# Swaps in a minibinder against a DUF5615 domain-containing protein

The target is a DUF5615 domain-containing protein from Lewinellaceae.

Target sequence: MKFLVDTQLPFKLAVALRRMGFEASHTTDYKNGHLLDDEKIREIAIENQQVIITKDADFFNAYILFGAPPKVLYLTFGNISNKALLTYFQDHFEAIYDLFDADSEIIELSRAGYADRTLST

Starting binder: QLAETIRRILRAAGQSEAMIEEFERAYERARRDSRGRRALRREQRAARRMFEAKGLEKGFERLERLLARL

Modelled complex:
């Protein structure tokens, strides 16, 4: 299972996920990746079978409208330091990974922990 | 439930709550009789026009697939 960290999130998050043993990239790993719009990022994630990690509500809204793929890890911390962000991922990401592996499609991660937001079909 | 998913799709596409309620009533009635199925088809045509006006054709295709499960 592969992950794509959105442009608005720090590159060091992708590095931390790789150090934890997960397959992760950042949008800036692509040529001109910082210029990709949300539609293009979704297309890349679909083609590469990646779960998108983002704080942008547009990816959540696209999931509601269009469904998975792509699967989405949606972050709703608000303002947060890089150190605190990484601690939340260290604390929760293995459980979140297991939910996606068990066919969950969208997970919210916040200061309250994680929640499965997958729509019923 | 499927009805809740349909409601969320319509809301995400910008439908008013009043229009969502009309769609939901037509959806529930369509399970019982042909008058309800005709009402649902009218609601689907109206929704298609609104989705298309907003460039959301793929979202309407998803909604349409969910509705075909009736």
């Amino acid at each position: 299972m592969k992950f794509l960290v959105d442009t608005q999130l720090p590159f060091k998050l992708a590095v931390a996920l790789r150090r934890m043993g997960f397959e992760a990239s950042h949008t800036t790993d692509y040529k001109n990746g910082h210029l990709l719009d949300d539609e293009k990022i979704r297309e890349i994630a679909i083609e590469n079978q990646q779960v998108i990690i983002t704080k942008d509500a547009d990816f959540f809204n696209a999931y509601i409208l269009f469904g998975a793929p792509p699967k989405v890890l949606y972050l709703t911390f608000g303002n947060i330091s890089n150190k605190a962000l990484l601690t939340y991922f260290q604390d929760h990401f293995e459980a979140i990974y297991d939910l996606f592996d068990a066919d969950s499609e969208i997970i919210e991660l916040s200061r309250a922990g994680y929640a499965d937001r997958t729509l019923s079909t | 439930q499927l009805a809740e998913t349909i409601r969320r799709i319509l809301r995400a596409a910008g439908q008013s709550e009043a229009m969502i309620e009309e769609f939901e009533r037509a959806y529930e009635r369509a399970r019982r009789d042909s008058r309800g199925r005709r009402a649902l088809r009218r609601e689907q045509r109206a929704a298609r026009r609104m989705f298309e006006a907003k460039g959301l054709e793929k979202g309407f295709e998803r909604l349409e697939r969910l509705l075909a499960r009736l």

All structures and effects on binding are computed by a model rather than measured.

## F51V and R69H

After F51V and R69H, predicted affinity is far lower. In the starting binder, F51 (helix 3) grazes target L65 and R69 (helix 4) grazes target T121. The variant cannot be placed reliably on the target, which such marginal contacts do not explain.

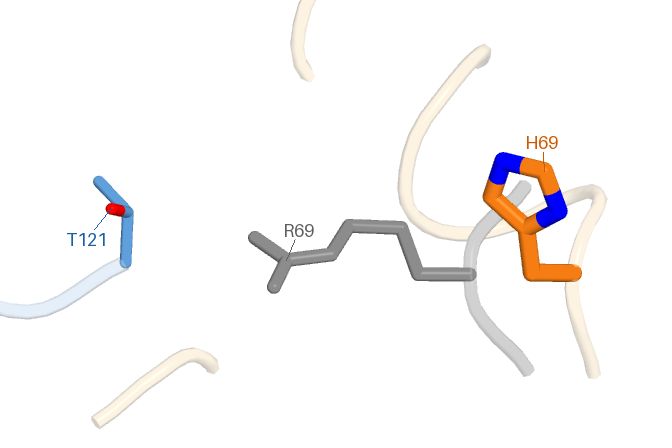
R69H is overlaid on the earlier pose, with the old side chain gray, the new one orange and target T121 blue. These views use one predicted model apiece and draw its polar contacts as dashes; the text goes by what most predictions agree on, which may be fewer bonds.

## K58F

According to the model, K58F likely diminishes binding sharply. Binder K58 (helix 4) rests against target F66. A second ring might seem a natural partner, but no dependable binding mode emerges, suggesting that a rigid aromatic fits less well than flexible, charged lysine.

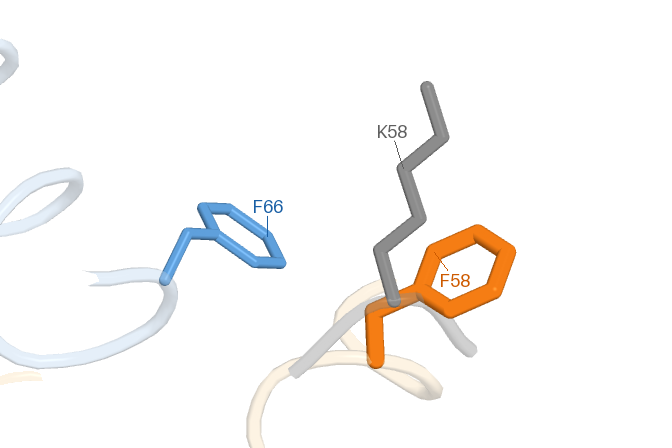
K58F is shown beside target F66.

## K58I and R62A

Incorporating K58I and R62A is expected to reduce affinity greatly. On helix 4, K58 meets target F66, while R62 hydrogen-bonds to the backbone of target I64 and lies against F66 and G67. Alanine cannot supply that bond, though either swap could account for the variant's uncertain placement.

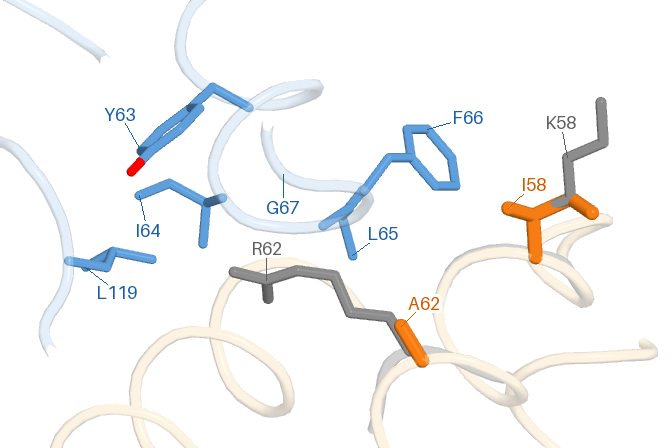
R62A and K58I are overlaid on the earlier pose near target I64, F66 and G67.

## Q1M and R62N

After Q1M and R62N, computed affinity is lower. Binder Q1, in the N-terminal loop, only brushes target S120. Asparagine can donate hydrogen bonds but may be too short to reach the target backbone as R62 does; the complex is too uncertain to confirm this.

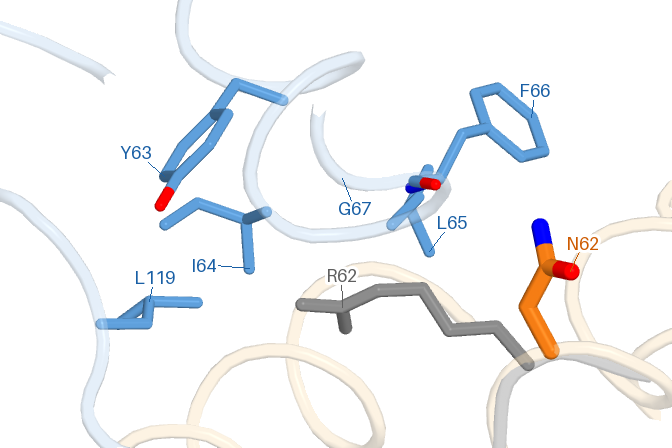
R62N is superimposed on the earlier pose beside target I64, F66 and G67.

## R8S and R62V

The model indicates that R8S and R62V likely weaken binding severely. Binder R8 (helix 1) lies against target I64 and L119. Both swaps shorten side chains that reach I64, valine offers no side-chain hydrogen bond, and the variant finds no clear position.

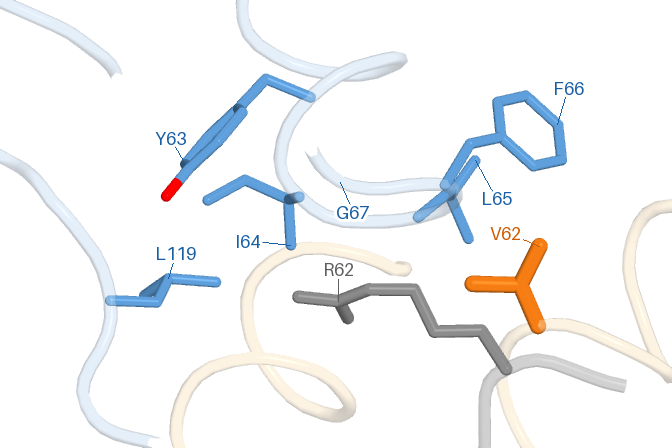
R62V is laid onto the earlier pose near target I64, F66 and G67.

## T5Q

Incorporating T5Q is predicted to reduce affinity greatly. Binder T5 (helix 1) contacts target L119 and hydrogen-bonds to the backbone of S120. Glutamine is also polar but is probably too long for this spacing, and its contacts cannot be assigned.

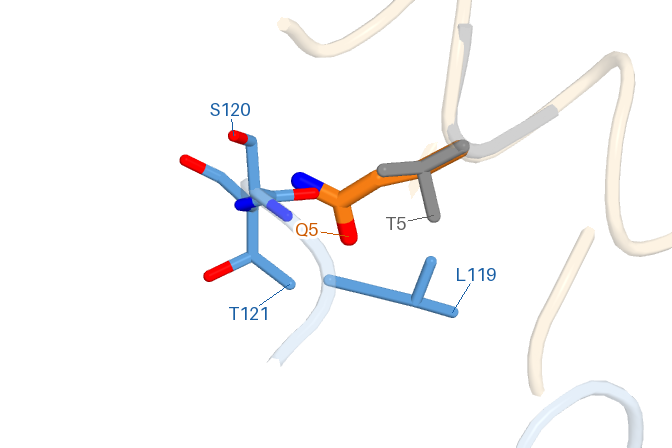
T5Q is overlaid on the earlier pose beside target L119, S120 and T121.

## T5A and R62L

After T5A and R62L, modelled affinity is far lower. The pair removes the groups that bond to the target backbone at S120 and I64. That plausibly explains the lack of a reliable complex, without showing which loss matters more.

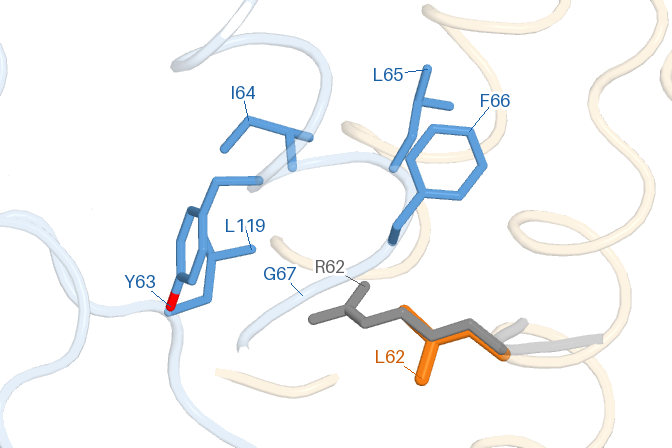
R62L is superimposed on the earlier pose near target I64, F66 and G67.

## Q1Y, R8L, A13L and L56I

By the model's account, Q1Y, R8L, A13L and L56I likely diminish binding sharply. Beforehand, Q1 skims target S120 and R8 meets target I64 and L119. Target L65 is contacted by L56 (helix 4) and faintly by A13 (helix 1). Added bulk may crowd this face, but the placement is uncertain and no swap is isolated.

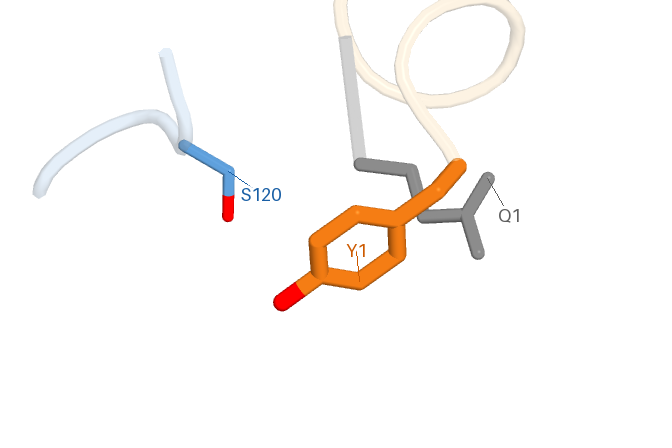
Q1Y is laid onto the earlier pose beside target S120.

## R8V and F51Y

Incorporating R8V and F51Y is expected to cut affinity severely. Valine has less reach than R8 toward target I64 and L119, and tyrosine adds a hydroxyl to a ring near nonpolar target L65. Either could explain the poorly defined complex.

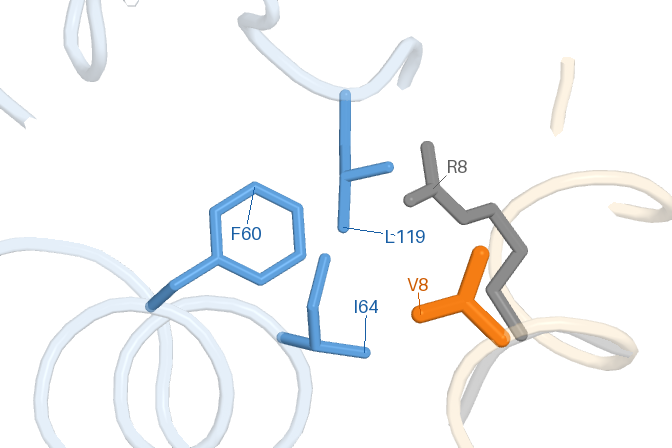
R8V is overlaid on the earlier pose near target F60, I64 and L119.

## K58R and R62K

After K58R and R62K, predicted affinity is far lower. Both positions stay positive beside target F66, yet the binder has no settled placement, so charge alone seems insufficient. Lysine may fail to reproduce the bond from R62 to the target I64 backbone. The starting binder remains the incumbent.

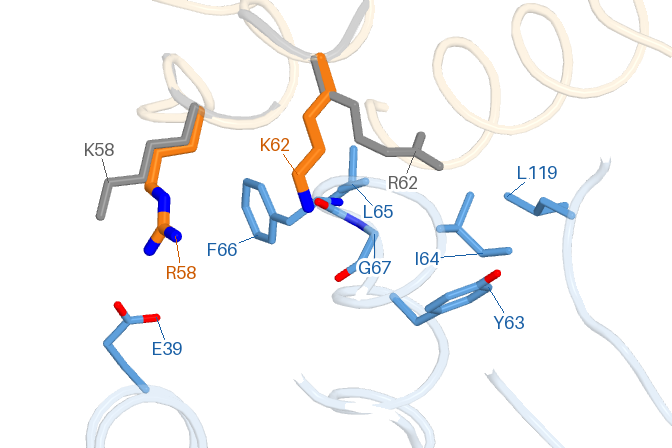
R62K and K58R are superimposed on the earlier pose near target I64, F66 and G67.

## L2I, R8L, A12V and G59A

According to the model, L2I, R8L, A12V and G59A likely enhance binding greatly. On helix 1, I2 reaches target T121, whereas L2 had no steady partner. L8 keeps target I64 but gives up L119, and V12 adds target N61 to its contacts with I64 and L65. On helix 4, A59 settles against target L65 and F66, which glycine only grazed. Binder I9 also gains target I64, while R62 loses target G67.

Compact aliphatic groups appear to fill space around this nonpolar patch, though no single swap can be credited. All four carry forward into the new incumbent.

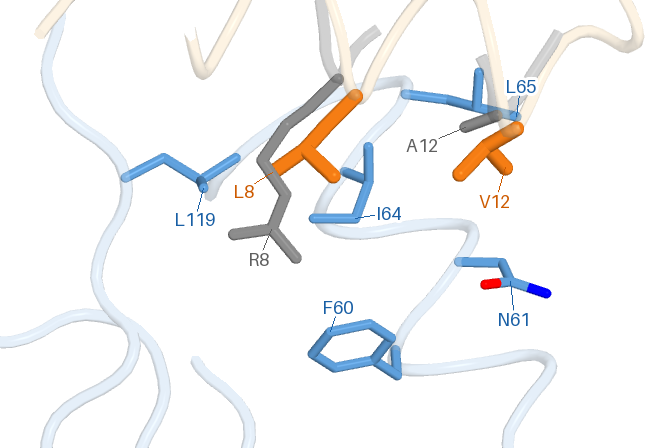
A12V and R8L are shown with target N61, I64, L65 and L119.

## T5S

Incorporating T5S is predicted to reduce affinity. Serine keeps the bond to the target S120 backbone but loses contact with L119, and binder I2 leaves target T121. Threonine's methyl group therefore seems to help seat this end of the helix.

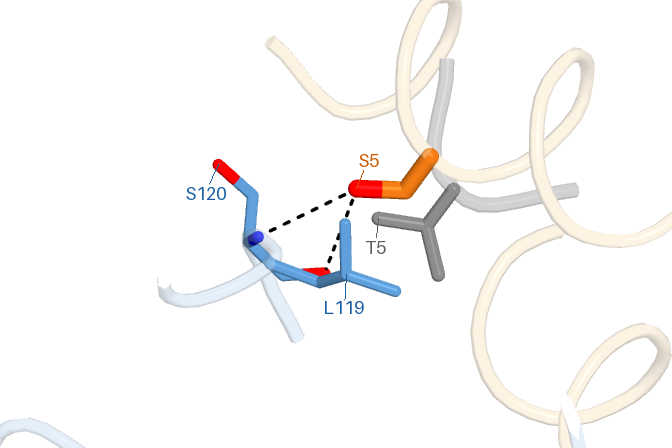
T5S is shown beside target L119 and S120.

## K58R and L66I

After K58R and L66I, computed affinity is higher. Both helix 4 positions keep their partners, R58 on target F66 and I66 on target T121. Binder I2 gains target S120 and R62 gains target L65, suggesting a closer overall fit. Both swaps join the incumbent. This hints that R62K caused the earlier loss alongside K58R, although the background differs.

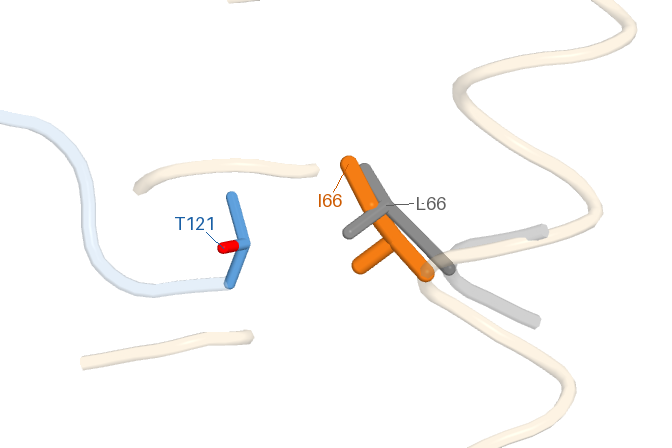
L66I is shown beside target T121.

## T5S, I20V, R38E and A59G

The model indicates that T5S, I20V, R38E and A59G likely diminish binding. Positions 20 (helix 2) and 38 (helix 3) have no steady target contact before or after. S5 retains both threonine contacts here, but G59 only skims target L65 and F66. Although binder I9 gains target L119, I2 loses target S120 and T121, and R62 loses target L65, consistent with a looser fit.

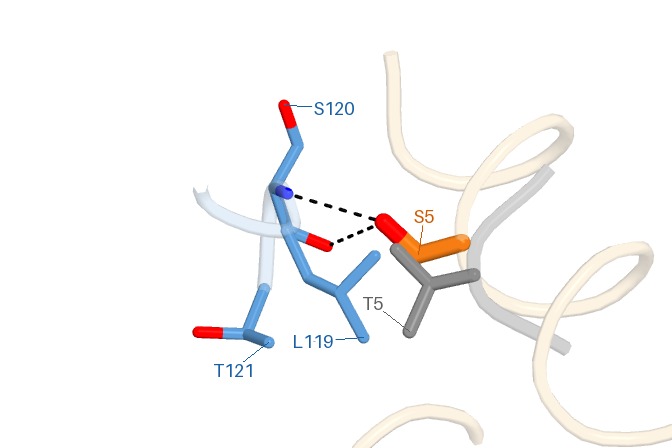
T5S is shown with target L119, S120 and T121.

## Q1S

Incorporating Q1S is expected to boost affinity. Serine, like glutamine, merely brushes target S120 from the binder's N-terminus, so the contacts do not explain the gain. The swap is carried forward.

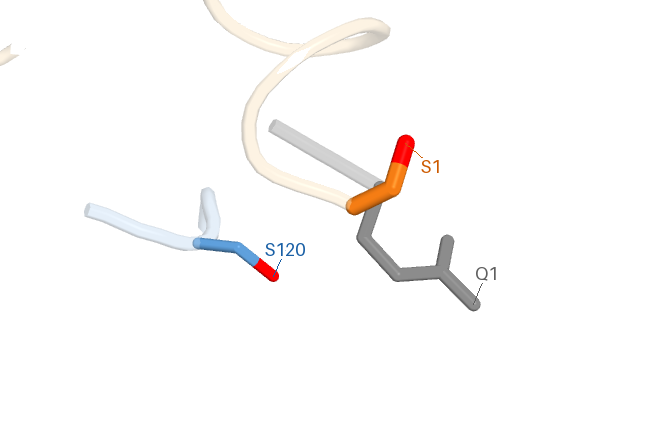
Q1S is shown beside target S120.

## I2L, L8A, V12A and A59G

After I2L, L8A, V12A and A59G, modelled affinity is lower. Position 2 loses target S120 and position 12 loses target N61. A8 only grazes target I64 and L119, as G59 does target L65 and F66. Binder L56 picks up target L65, but R62 loses it and I66 leaves target T121. The smaller side chains probably leave the patch underfilled.

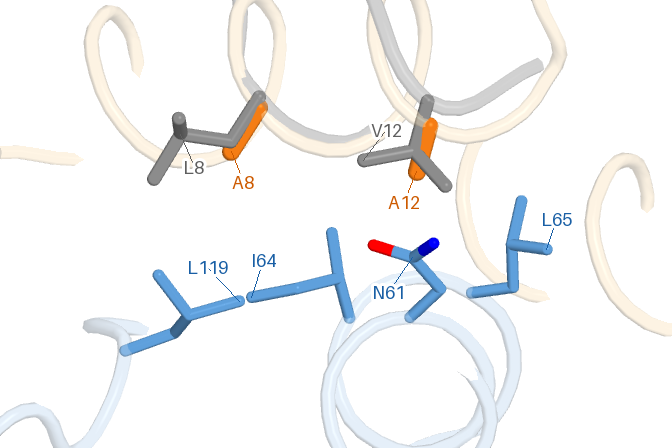
V12A and L8A are shown with target N61, I64, L65 and L119.

## I9L, V12M, R58W and I66F

By the model's account, I9L, V12M, R58W and I66F likely weaken binding severely. In the incumbent, I9 and V12 on helix 1 converge on target I64, while R58 and I66 meet target F66 and T121. The variant cannot be positioned reliably. Three swaps add bulk, so crowding is plausible, and R58W echoes the earlier aromatic at that position.

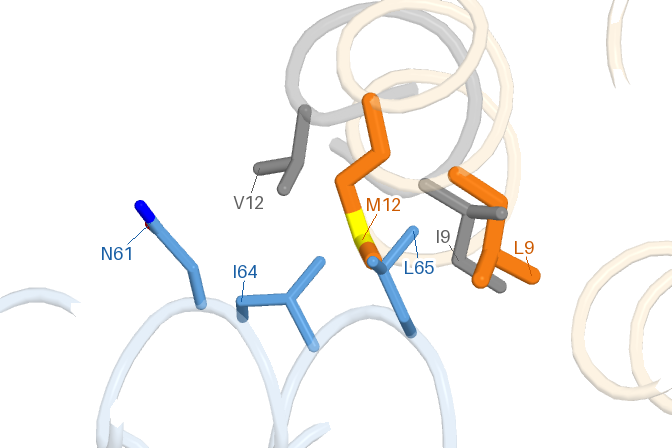
V12M and I9L are overlaid on the earlier pose near target N61, I64 and L65.

## T5V

Incorporating T5V is predicted to reduce affinity greatly. Valine resembles threonine in shape and touches target L119 and T121, but the bond to the S120 backbone disappears. Binder I2 also loses target S120 and T121, and I66 loses T121. The hydroxyl appears to hold the target's C-terminal segment against the binder.

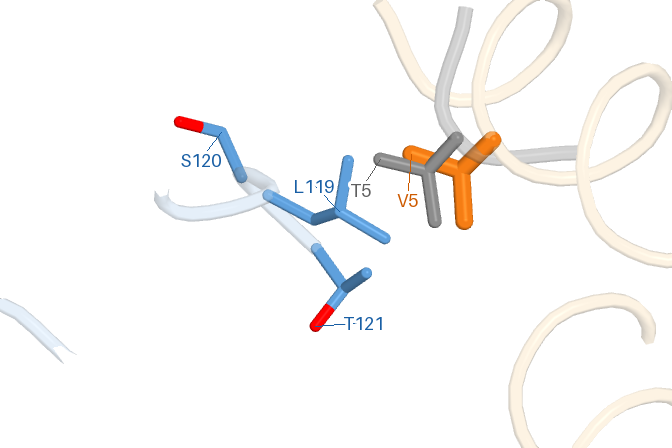
T5V is shown with target L119, S120 and T121.

## R62Y

After R62Y, computed affinity is far lower. The incumbent's R62 bonds to the target I64 backbone and lies along L65, F66 and G67, whereas tyrosine yields no trustworthy complex. This lone swap supports the inference that arginine's flexible reach and guanidinium group both suit the site.

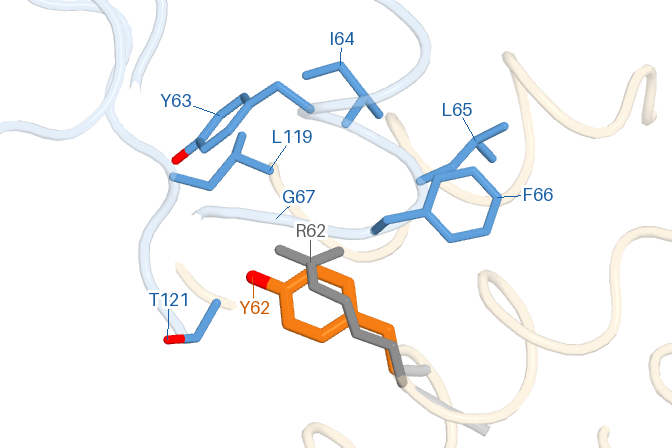
R62Y is laid onto the earlier pose near target I64, L65, F66 and G67.

## Final design and target preferences

The best design carries Q1S, L2I, R8L, A12V, K58R, G59A and L66I. It is predicted to bind far better than the start, with a confidently modelled interface.

Final binder: SIAETIRLILRVAGQSEAMIEEFERAYERARRDSRGRRALRREQRAARRMFEAKGLERAFERLERILARL

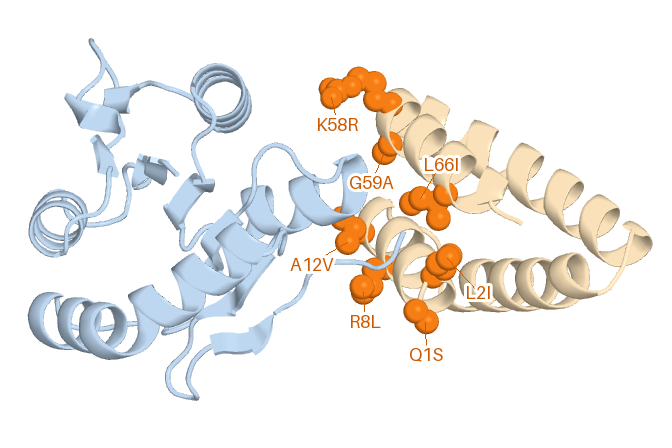
The final complex shows the target in pale blue and the binder in pale orange, with side chains that differ from the start as orange spheres.

The predictions favor a binder whose helices 1 and 4 combine hydrogen bonds to the target backbone with close aliphatic contact. Position 5 favors threonine, with a hydroxyl for target S120 and a methyl near L119. Position 62 favors arginine, bonded to target I64; every variant replacing it fares worse. Binder R69 adds a bond to the backbone of target T121.

Around target I64, L65 and F66, the favored set is binder L8, I9, V12 and A59, with a long, flexible, positive side chain at 58. Binder I2 and I66 meet target T121, and serine is preferred to glutamine at position 1 for unclear reasons. Most of the aliphatic choices are supported as groups rather than individually. The predictions argue against removing the hydrogen-bonding groups at 5 and 62, placing aromatics at 58, and either shrinking or enlarging several of the nonpolar contacts in the final design at once.